Antibody changes against a Shinella DUF3572 protein

An arginine on a short helix is the most distinctive residue of this site, a long, charged side chain next to a largely nonpolar patch. The target is a DUF3572 domain-containing protein from an unclassified Shinella, and the binder is an antibody Fv. All structures and binding effects here are model predictions, and experiments could show something different.

Target sequence: MKSQKDTAAGQDADATAVAILGWLAGEPELLSRFLALTGVSPAEVRSAVNDPGFLAGLLDFLMSHEPTLIAFSEATGIAPEAVVNAHSILSGPFGGGDV

Starting design: VH: QVQLPESGPRLVKPSETLSLTCSVSGESISNSKYEWTWIRQHPGKGLEWIGNIDSRGRTNYSPSLKTRLTISIDTSKNQFYLRLNSATAADTAVYYCARVEADPEDDSSTPGIMDVWGQGTTVTVSS VL: DIVMTQSPLSLPVTPGEPASISCRSSQSLRDDLGINYLDWYLQKPGQSPQLLIYLASLRASGVPDRFSGSGSGTYFTLKISRVEAEDVGVYYCMQNYQLPPTFGQGTKVEIK

In silico complex, binder last:
């Protein structure tokens, strides 16, 4: 089955997730919480962006707390709907292992 | 509790080889999650990274030392070693070993975070 | 090699007052993801160095929240909100962006 990462919609979803990590890099308390929740060590961060599960986790982290999602949207100009759509794409039957 | 005692001769004569051992206790040196590092501290100066080694024996060396430097590992003894040939007075320092958490999937040989340090051993190079 | 420059090199403090140490790198330590590979170590008198801050701003385990790190790219700051007597020692910044990792010269914090 073709990965959703190999489509234009999947590439846009990956870019949205990477933008979240870029924003978290300037948010130490949130970044620390995300790394603790996911069990990703600081040493693993350099390669983690290549893991679709990690990218889906970034989207889920924002979607789990609406004030954080809105803060991200205000800081980056990325609409909350884009985050929700990217999560749907990466967490679908073929991406993040969603049912 | 992980501990990293350093050992070896405290006095080395000029032109001889400086040899140190780091004995790892509290975990296996074969654990691919970690790399092992030597660092030194010169009198009246700061810290200097010497080099590292992983459980497979792959090394990275400081460019300034690499022509005289050998780092090796013995997983059966849970130890890794420093050899620095042709010692001079400039090699007088406190030598530390340290543990580094590494990403086993990362082949880029990037540095990491030194989360556990030994107590340090002083080596003097003098006639 | 990336050159790390600390300021000040000596910092006398009064307990209860804030302290601030800066660290400048000769090259950016910020990767494509926006992560800054700058660590802070403290060497207390008679001890080996201990990790305080990693990734510029994240506190290591057991480090009190009076320690905070900030900065990006080539300029970084360690702050102690209220210095305690146990905070004396030499503070080092270190880049772990590329090999060889390199340290600043150290900042000696001492009670005046």
């Amino acid at each position: 089955m073709k990965s959703q990462k190999d489509t234009a919609a999947g590439q846009d979803a990956d870019a949205t997730a990477v933008a979240i990590l870029g924003w978290l890099a300037g948010e130490p308390e949130l970044l620390s919480r995300f790394l603790a929740l996911t069990g990703v060590s600081p040493a693993e961060v350099r390669s983690a962006v290549n893991d679709p599960g990690f990218l889906a986790g970034l989207l889920d982290f924002l979607m789990s707390h609406e004030p954080t999602l809105i803060a991200f949207s205000e800081a980056t100009g990325i609409a909350p709907e884009a985050v929700v759509n990217a999560h749907s794409i990466l967490s679908g039957p073929f991406g993040g292992g969603d049912v | 509790q992980v501990q990293l005692p350093e050992s070896g001769p405290r006095l080395v004569k000029p032109s001889e080889t400086l040899s140190l051992t780091c004995s790892v206790s509290g975990e296996s040196i074969s654990n691919s999650k970690y790399e092992w590092t030597w660092i030194r501290q010169h009198p009246g100066k700061g810290l200097e990274w010497i080099g590292n080694i992983d459980s497979r024996g792959r090394t990275n060396y400081s460019p300034s030392l690499k022509t005289r430097l050998t780092i090796s590992i013995d997983t059966s003894k849970n130890q890794f070693y420093l050899r620095l040939n042709s010692a001079t007075a400039a090699d007088t320092a406190v030598y530390y070993c340290a543990r580094v958490e590494a990403d086993p999937e990362d082949d880029s040989s990037t540095p990491g975070i030194m989360d556990v340090w030994g107590q340090g051993t002083t080596v003097t190079v003098s006639s | 090699d990336i050159v790390m420059t600390q300021s000040p090199l000596s910092l006398p403090v009064t307990p209860g007052e804030p302290a601030s140490i800066s660290c400048r790198s000769s090259q950016s330590l910020r990767d494509d993801l926006g992560i800054n590979y700058l660590d802070w170590y403290l060497q207390k008198p008679g001890q080996s160095p201990q990790l305080l801050i990693y990734l510029a701003s994240l506190r290591a385990s057991g480090v009190p929240d009076r320690f905070s790190g900030s900065g990006s790219g080539t300029y970084f700051t360690l702050k102690i909100s209220r210095v305690e007597a146990e905070d004396v020692g030499v503070y080092y910044c270190m880049q772990n962006y590329q090999l060889p990792p390199t340290f600043g010269q150290g900042t000696k914090v001492e009670i005046k």

Numbering runs sequentially along each chain, without an antibody numbering scheme. The arginine is target Arg46, and its helix runs from Pro42 to Ser47. CDR-H3 lies against this helix, while CDR-L1 and CDR-L2 reach neighbouring helical residues, including target Leu21, Pro28 and Leu31. Each design is built on and compared with the best so far, called the working design.

Heavy-chain T110N, in CDR-H3, is predicted to impair binding severely. Thr110 hydrogen-bonds to target Arg46 and lies against it, whereas with asparagine the antibody cannot be placed reliably. Asparagine can also form hydrogen bonds, so threonine's branched shape and methyl group may be what suits this spot.

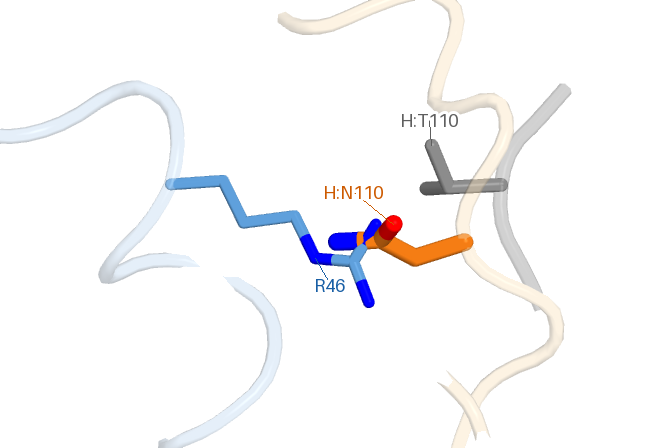
Heavy-chain T110N near target Arg46, overlaid on the earlier pose, with the old side chain gray, the new one orange and the target residue blue. The close-ups each come from a single predicted structure, whose polar contacts are dashed; some don't hold up in repeat predictions, and the text doesn't count them.

With heavy-chain E101M, also in CDR-H3, the modelled interface improves. Glu101 hydrogen-bonds to target Ser41, and methionine instead rests against Pro42. The gain comes even though heavy-chain Thr110 stops packing against target Arg46 and light-chain Asn96 loses its backbone hydrogen bond to it. A flexible nonpolar side chain probably suits the proline ring and avoids the cost of partly burying a charge. This becomes the working design.

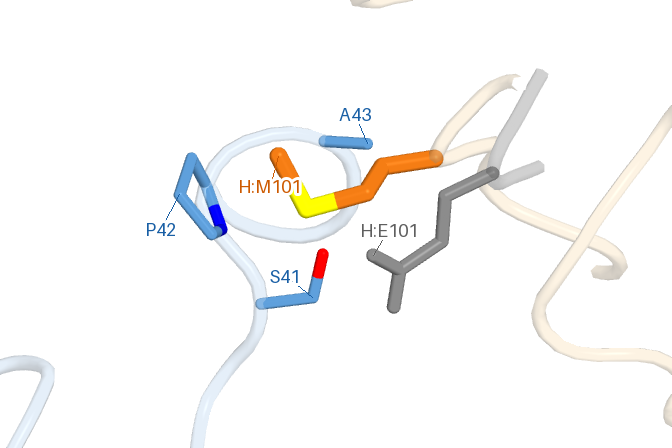
Heavy-chain E101M beside target Ser41, Pro42 and Ala43.

Light-chain L55K/R59T, in CDR-L2, is expected to reduce affinity sharply. Leu55 sits against target Pro42 and Arg59 grazes Glu29, but the variant has no dependable pose. Lysine may bring an unpaired charge to a nonpolar surface, and threonine gives up any attraction to the glutamate. Either could be responsible.

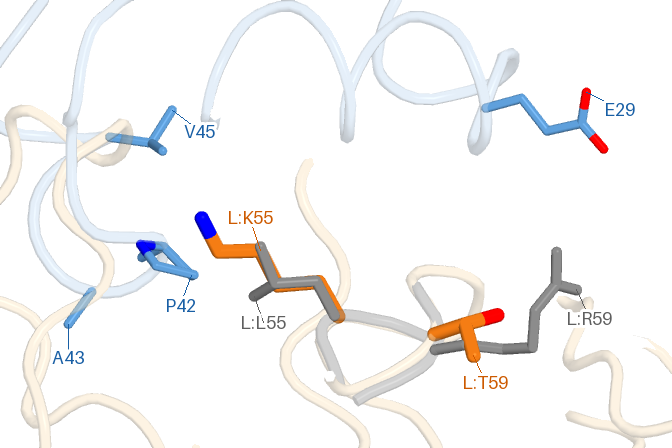
Light-chain L55K/R59T, overlaid on the earlier pose, with target Glu29, Pro42, Ala43 and Val45.

Heavy-chain A102S with light-chain Y37K makes the modelled interaction weaker. In CDR-H3, serine skims target Ala43 and Glu44 just as alanine does. In CDR-L1, Tyr37 lightly touches target Arg46, while lysine finds no lasting contact, and heavy-chain Ile113 also leaves target Pro42. Repulsion between lysine and arginine is plausible, though the serine's share is unknown.

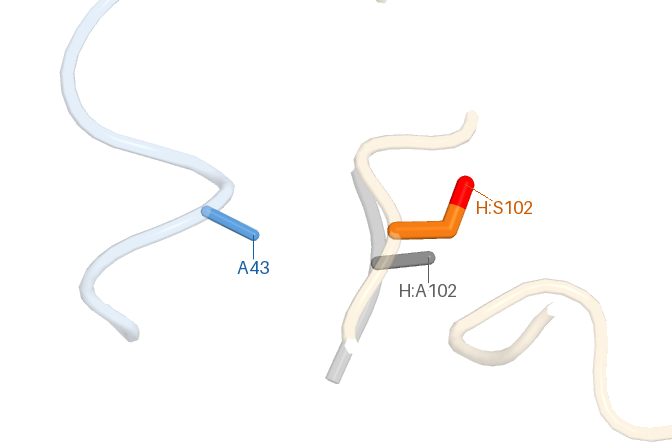
Heavy-chain A102S next to target Ala43.

Combining heavy-chain E105D and light-chain I35V gives a design that is less likely to bind, by the model. Both side chains get shorter. Glu105 in CDR-H3 just reaches target Ser47, and aspartate makes no stable contact. Ile35 in CDR-L1 packs against target Val45, whereas valine only brushes Ala25 and Val45. Heavy-chain Thr110 regains its packing against target Arg46, but that apparently does not offset the lost reach.

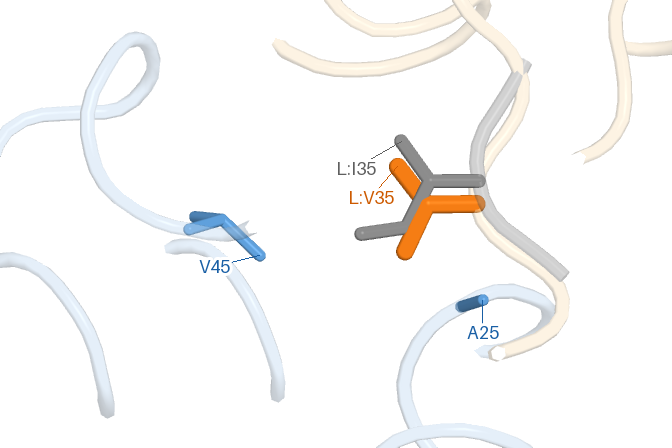
Light-chain I35V with target Ala25 and Val45.

Light-chain D31V, in CDR-L1, is predicted to impair binding. Asp31 forms a salt bridge with target Arg46, which valine hardly touches. The surrounding loop adjusts: light-chain Leu33 meets target Val18, Ile35 shifts from target Val45 to Ala25, and Tyr37 hydrogen-bonds to the arginine's backbone. These new contacts seem not to repay the loss of the charge pair.

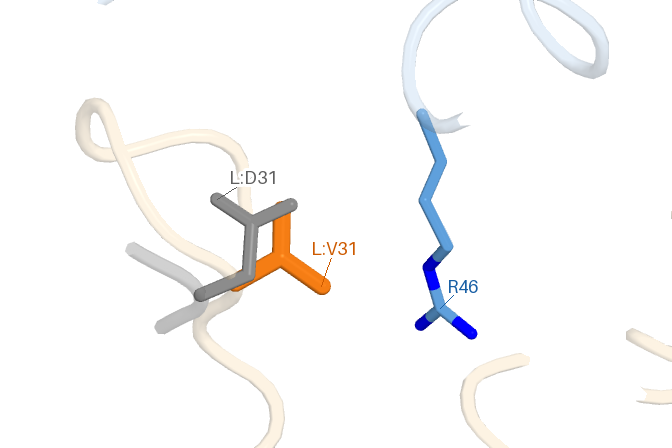
Light-chain D31V facing target Arg46.

The modelled interface deteriorates with light-chain G34I, in the same loop. Gly34 makes faint contact with target Ala25, while isoleucine packs against Gly22, so the contacts alone do not explain the result. Glycine may permit a backbone turn that a branched residue strains.

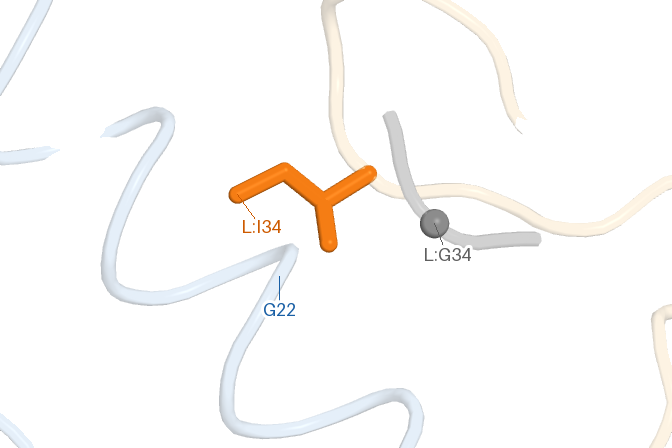
Light-chain G34I beside target Gly22.

Light-chain S57W/L58Y is expected to reduce affinity greatly. In CDR-L2, Ser57 lies against target Pro28, and Leu58 covers Pro28, Leu31 and Ser32. With both aromatic replacements, the model finds no convincing arrangement of the complex. The rings may be too bulky for a loop already so close to the helix, although neither is tested alone.

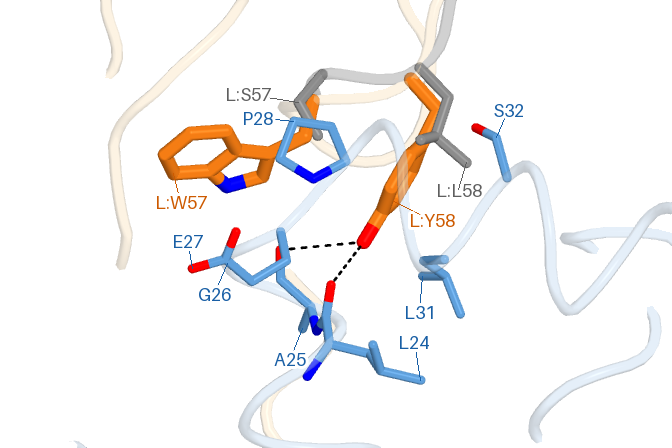
Light-chain S57W/L58Y with the target stretch from Leu24 to Pro28, plus Leu31 and Ser32.

Heavy-chain D103N with light-chain Q98D makes the modelled interaction much weaker. Asp103 in CDR-H3 hydrogen-bonds to target Ser47 and rests against Glu44 despite their shared negative charge. Gln98 in CDR-L3 has no consistent target contact. Asparagine should relieve the repulsion, yet the pose becomes uncertain. It may be a poorer partner for the serine, or the new light-chain charge may be harmful.

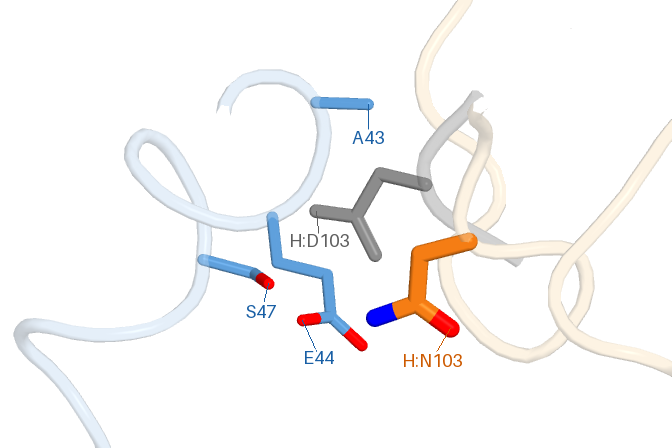
Heavy-chain D103N near target Ala43, Glu44 and Ser47.

The design with heavy-chain D103R and light-chain S57V is far less likely to bind, by the model. Arginine could in principle pair with target Glu44, but no trustworthy pose emerges. It cannot accept a hydrogen bond from target Ser47 as aspartate can, and valine may crowd target Pro28 where serine fits. The two effects cannot be separated.

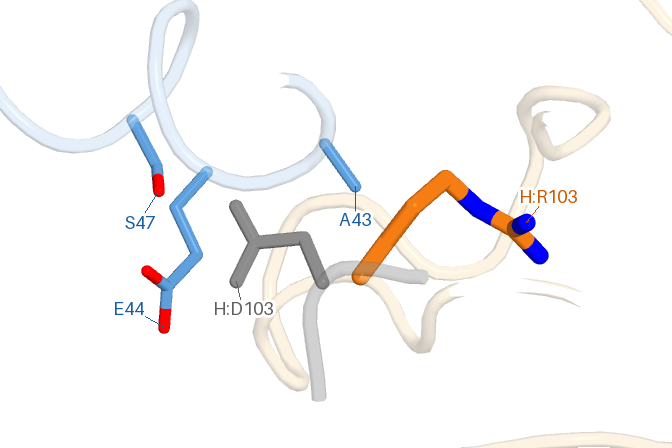
Heavy-chain D103R near target Ala43, Glu44 and Ser47.

Light-chain I35F/Y97L is predicted to improve binding. Ile35 packs only against target Val45, while phenylalanine spans Leu21, Ala25, Leu31 and Val45. Position 97 in CDR-L3 has no persistent contact as either residue, and heavy-chain Ile113 loses its contact with target Pro42. The ring filling a nonpolar hollow between helices is the likeliest explanation, consistent with the poorer design containing the smaller valine, though Y97L could contribute indirectly. Both changes enter the working design.

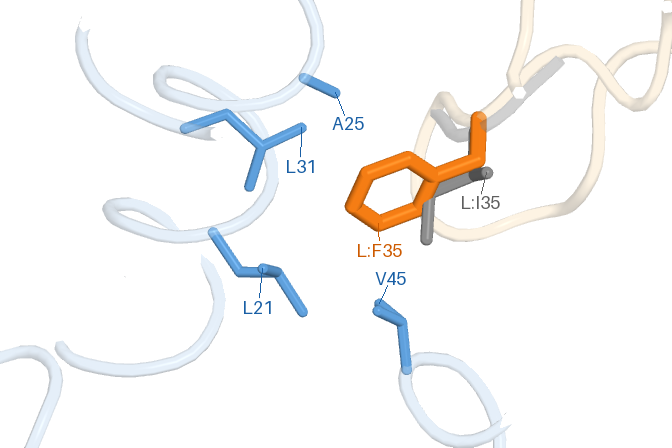
Light-chain I35F among target Leu21, Ala25, Leu31 and Val45.

Light-chain R30P, in CDR-L1, is expected to reduce affinity. Neither residue stays in contact with the target, so the contacts offer no explanation. Proline's rigid backbone might disturb the loop carrying light-chain Asp31 and Phe35.

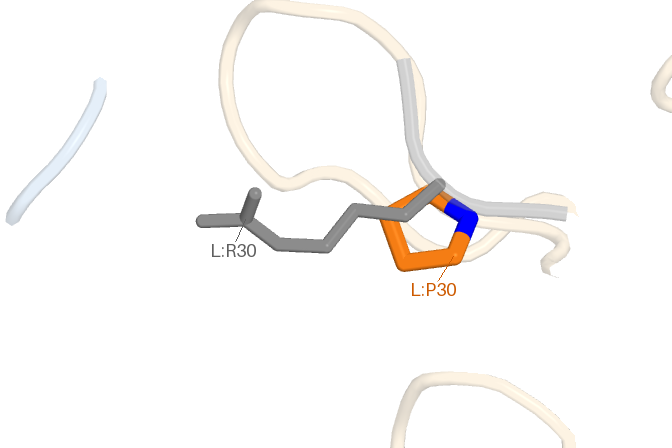
Light-chain R30P, with no target residue near enough to show.

Heavy-chain D103E/P104L leaves predicted binding about the same. Glutamate trades the aspartate's contacts with target Glu44 and Ser47 for packing against Ala43 and Arg46, and leucine lies against Glu44 as proline does. The backbone of heavy-chain Pro111 gains a hydrogen bond to target Arg46, heavy-chain Ile113 returns to target Pro42, and light-chain Leu33 meets target Leu21. Light-chain Asp31, however, loses its salt bridge. Gains and losses appear to cancel, and the working design is unchanged.

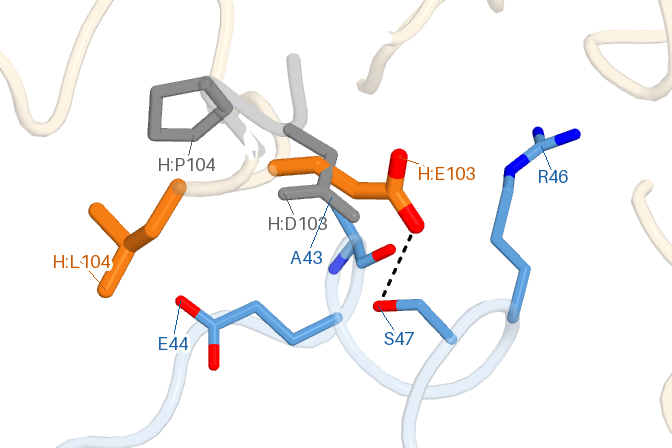
Heavy-chain D103E/P104L with target Ala43, Glu44, Arg46 and Ser47.

With heavy-chain A102V/P104G, the modelled interaction gets stronger. Valine only grazes target Ala43, where alanine grazes Ala43 and Glu44, and glycine gives up the proline's packing against Glu44. The gains lie elsewhere in CDR-H3: Asp103 adds a hydrogen bond to the backbone of target Ser47, Thr110 packs against target Arg46, and the Pro111 backbone hydrogen-bonds to that arginine. Light-chain Asp31 loses its salt bridge here too. A more flexible loop may settle better on the helix, but neither change can be credited alone. Both are carried into the working design.

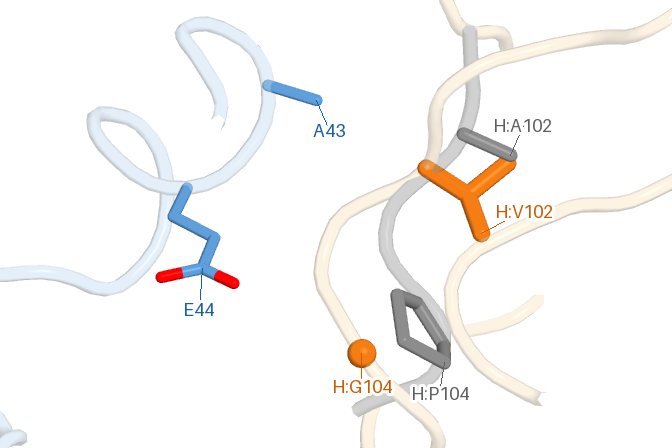
Heavy-chain A102V/P104G beside target Ala43 and Glu44.

Heavy-chain V102I with light-chain L58W is predicted to impair binding heavily. Val102 has only glancing contact with target Ala43, and Leu58 fits against target Pro28 and Leu31. With both enlarged, the antibody has no reliable placement. This echoes the design containing L58Y and suggests limited room for a ring at position 58, although both designs include another change.

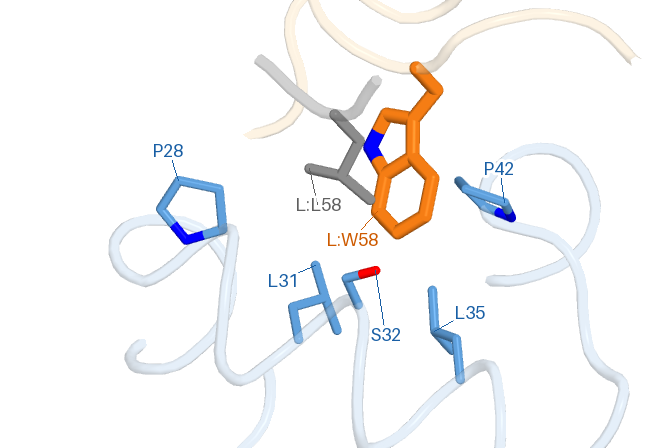
Light-chain L58W with target Pro28, Leu31, Ser32, Leu35 and Pro42.

The modelled interface deteriorates markedly with heavy-chain D106S and light-chain Y54W. Position 106 in CDR-H3 makes no steady contact either way, and framework position 54 lies against target Pro42 with either ring. Heavy-chain Ile113 gains contact with target Ala43, and light-chain Leu55 with target Pro42. But heavy-chain Met101 leaves that proline, heavy-chain Pro111 loses its bond to target Arg46, and light-chain Leu33 leaves target Leu21. The larger tryptophan may displace its neighbours, though an effect of serine on the loop remains possible.

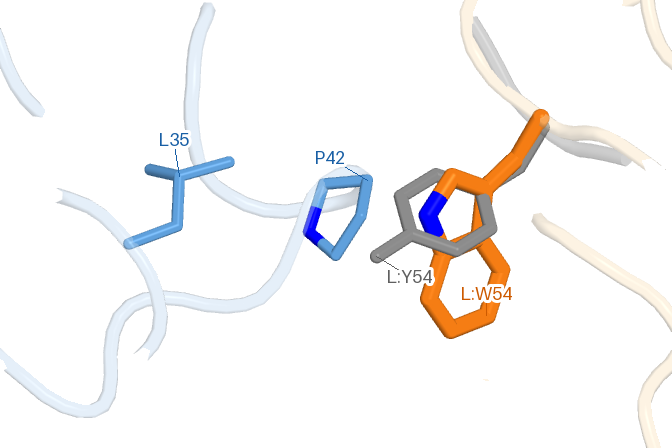
Light-chain Y54W beside target Leu35 and Pro42.

The best design overall carries heavy-chain E101M/A102V/P104G and light-chain I35F/Y97L. It is predicted to bind far better than the starting design, and its interface is modelled with confidence.

Final design: VH: QVQLPESGPRLVKPSETLSLTCSVSGESISNSKYEWTWIRQHPGKGLEWIGNIDSRGRTNYSPSLKTRLTISIDTSKNQFYLRLNSATAADTAVYYCARVMVDGEDDSSTPGIMDVWGQGTTVTVSS VL: DIVMTQSPLSLPVTPGEPASISCRSSQSLRDDLGFNYLDWYLQKPGQSPQLLIYLASLRASGVPDRFSGSGSGTYFTLKISRVEAEDVGVYYCMQNLQLPPTFGQGTKVEIK

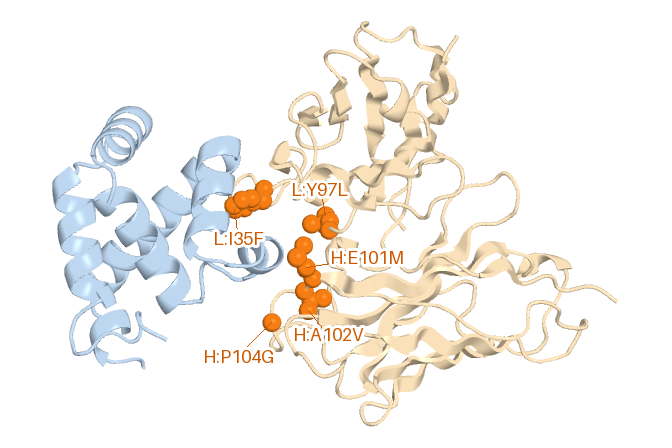
The final complex, with the target pale blue, the binder pale orange and side chains that differ from the start as orange spheres.

The predictions favor nonpolar cover for target Pro42, supplied by heavy-chain Met101 and Ile113 and light-chain Tyr54. They favor an aromatic ring at light-chain position 35, between target Leu21, Ala25, Leu31 and Val45, with light-chain Leu33, Tyr37 and Leu55 nearby. At target Pro28, the modest sizes of light-chain Ser57 and Leu58 appear to fit best.

On the polar side, the favored design holds target Arg46 with packing from heavy-chain Thr110 and light-chain Tyr37, and with backbone hydrogen bonds from heavy-chain Pro111 and light-chain Asn96 and Leu97. An acid at heavy-chain position 103 is preferred, with aspartate bonding to target Ser47 and glycine following it. The light-chain Asp31 salt bridge can be lost when other contacts replace it, but valine there is disfavored. The predictions also argue against asparagine at heavy-chain 110 and against restricting CDR-L1 with proline at 30 or isoleucine at 34. Less certainly, because they come from paired changes, they discourage lysine at light-chain 37 or 55 and extra bulk at light-chain 54, 57 or 58.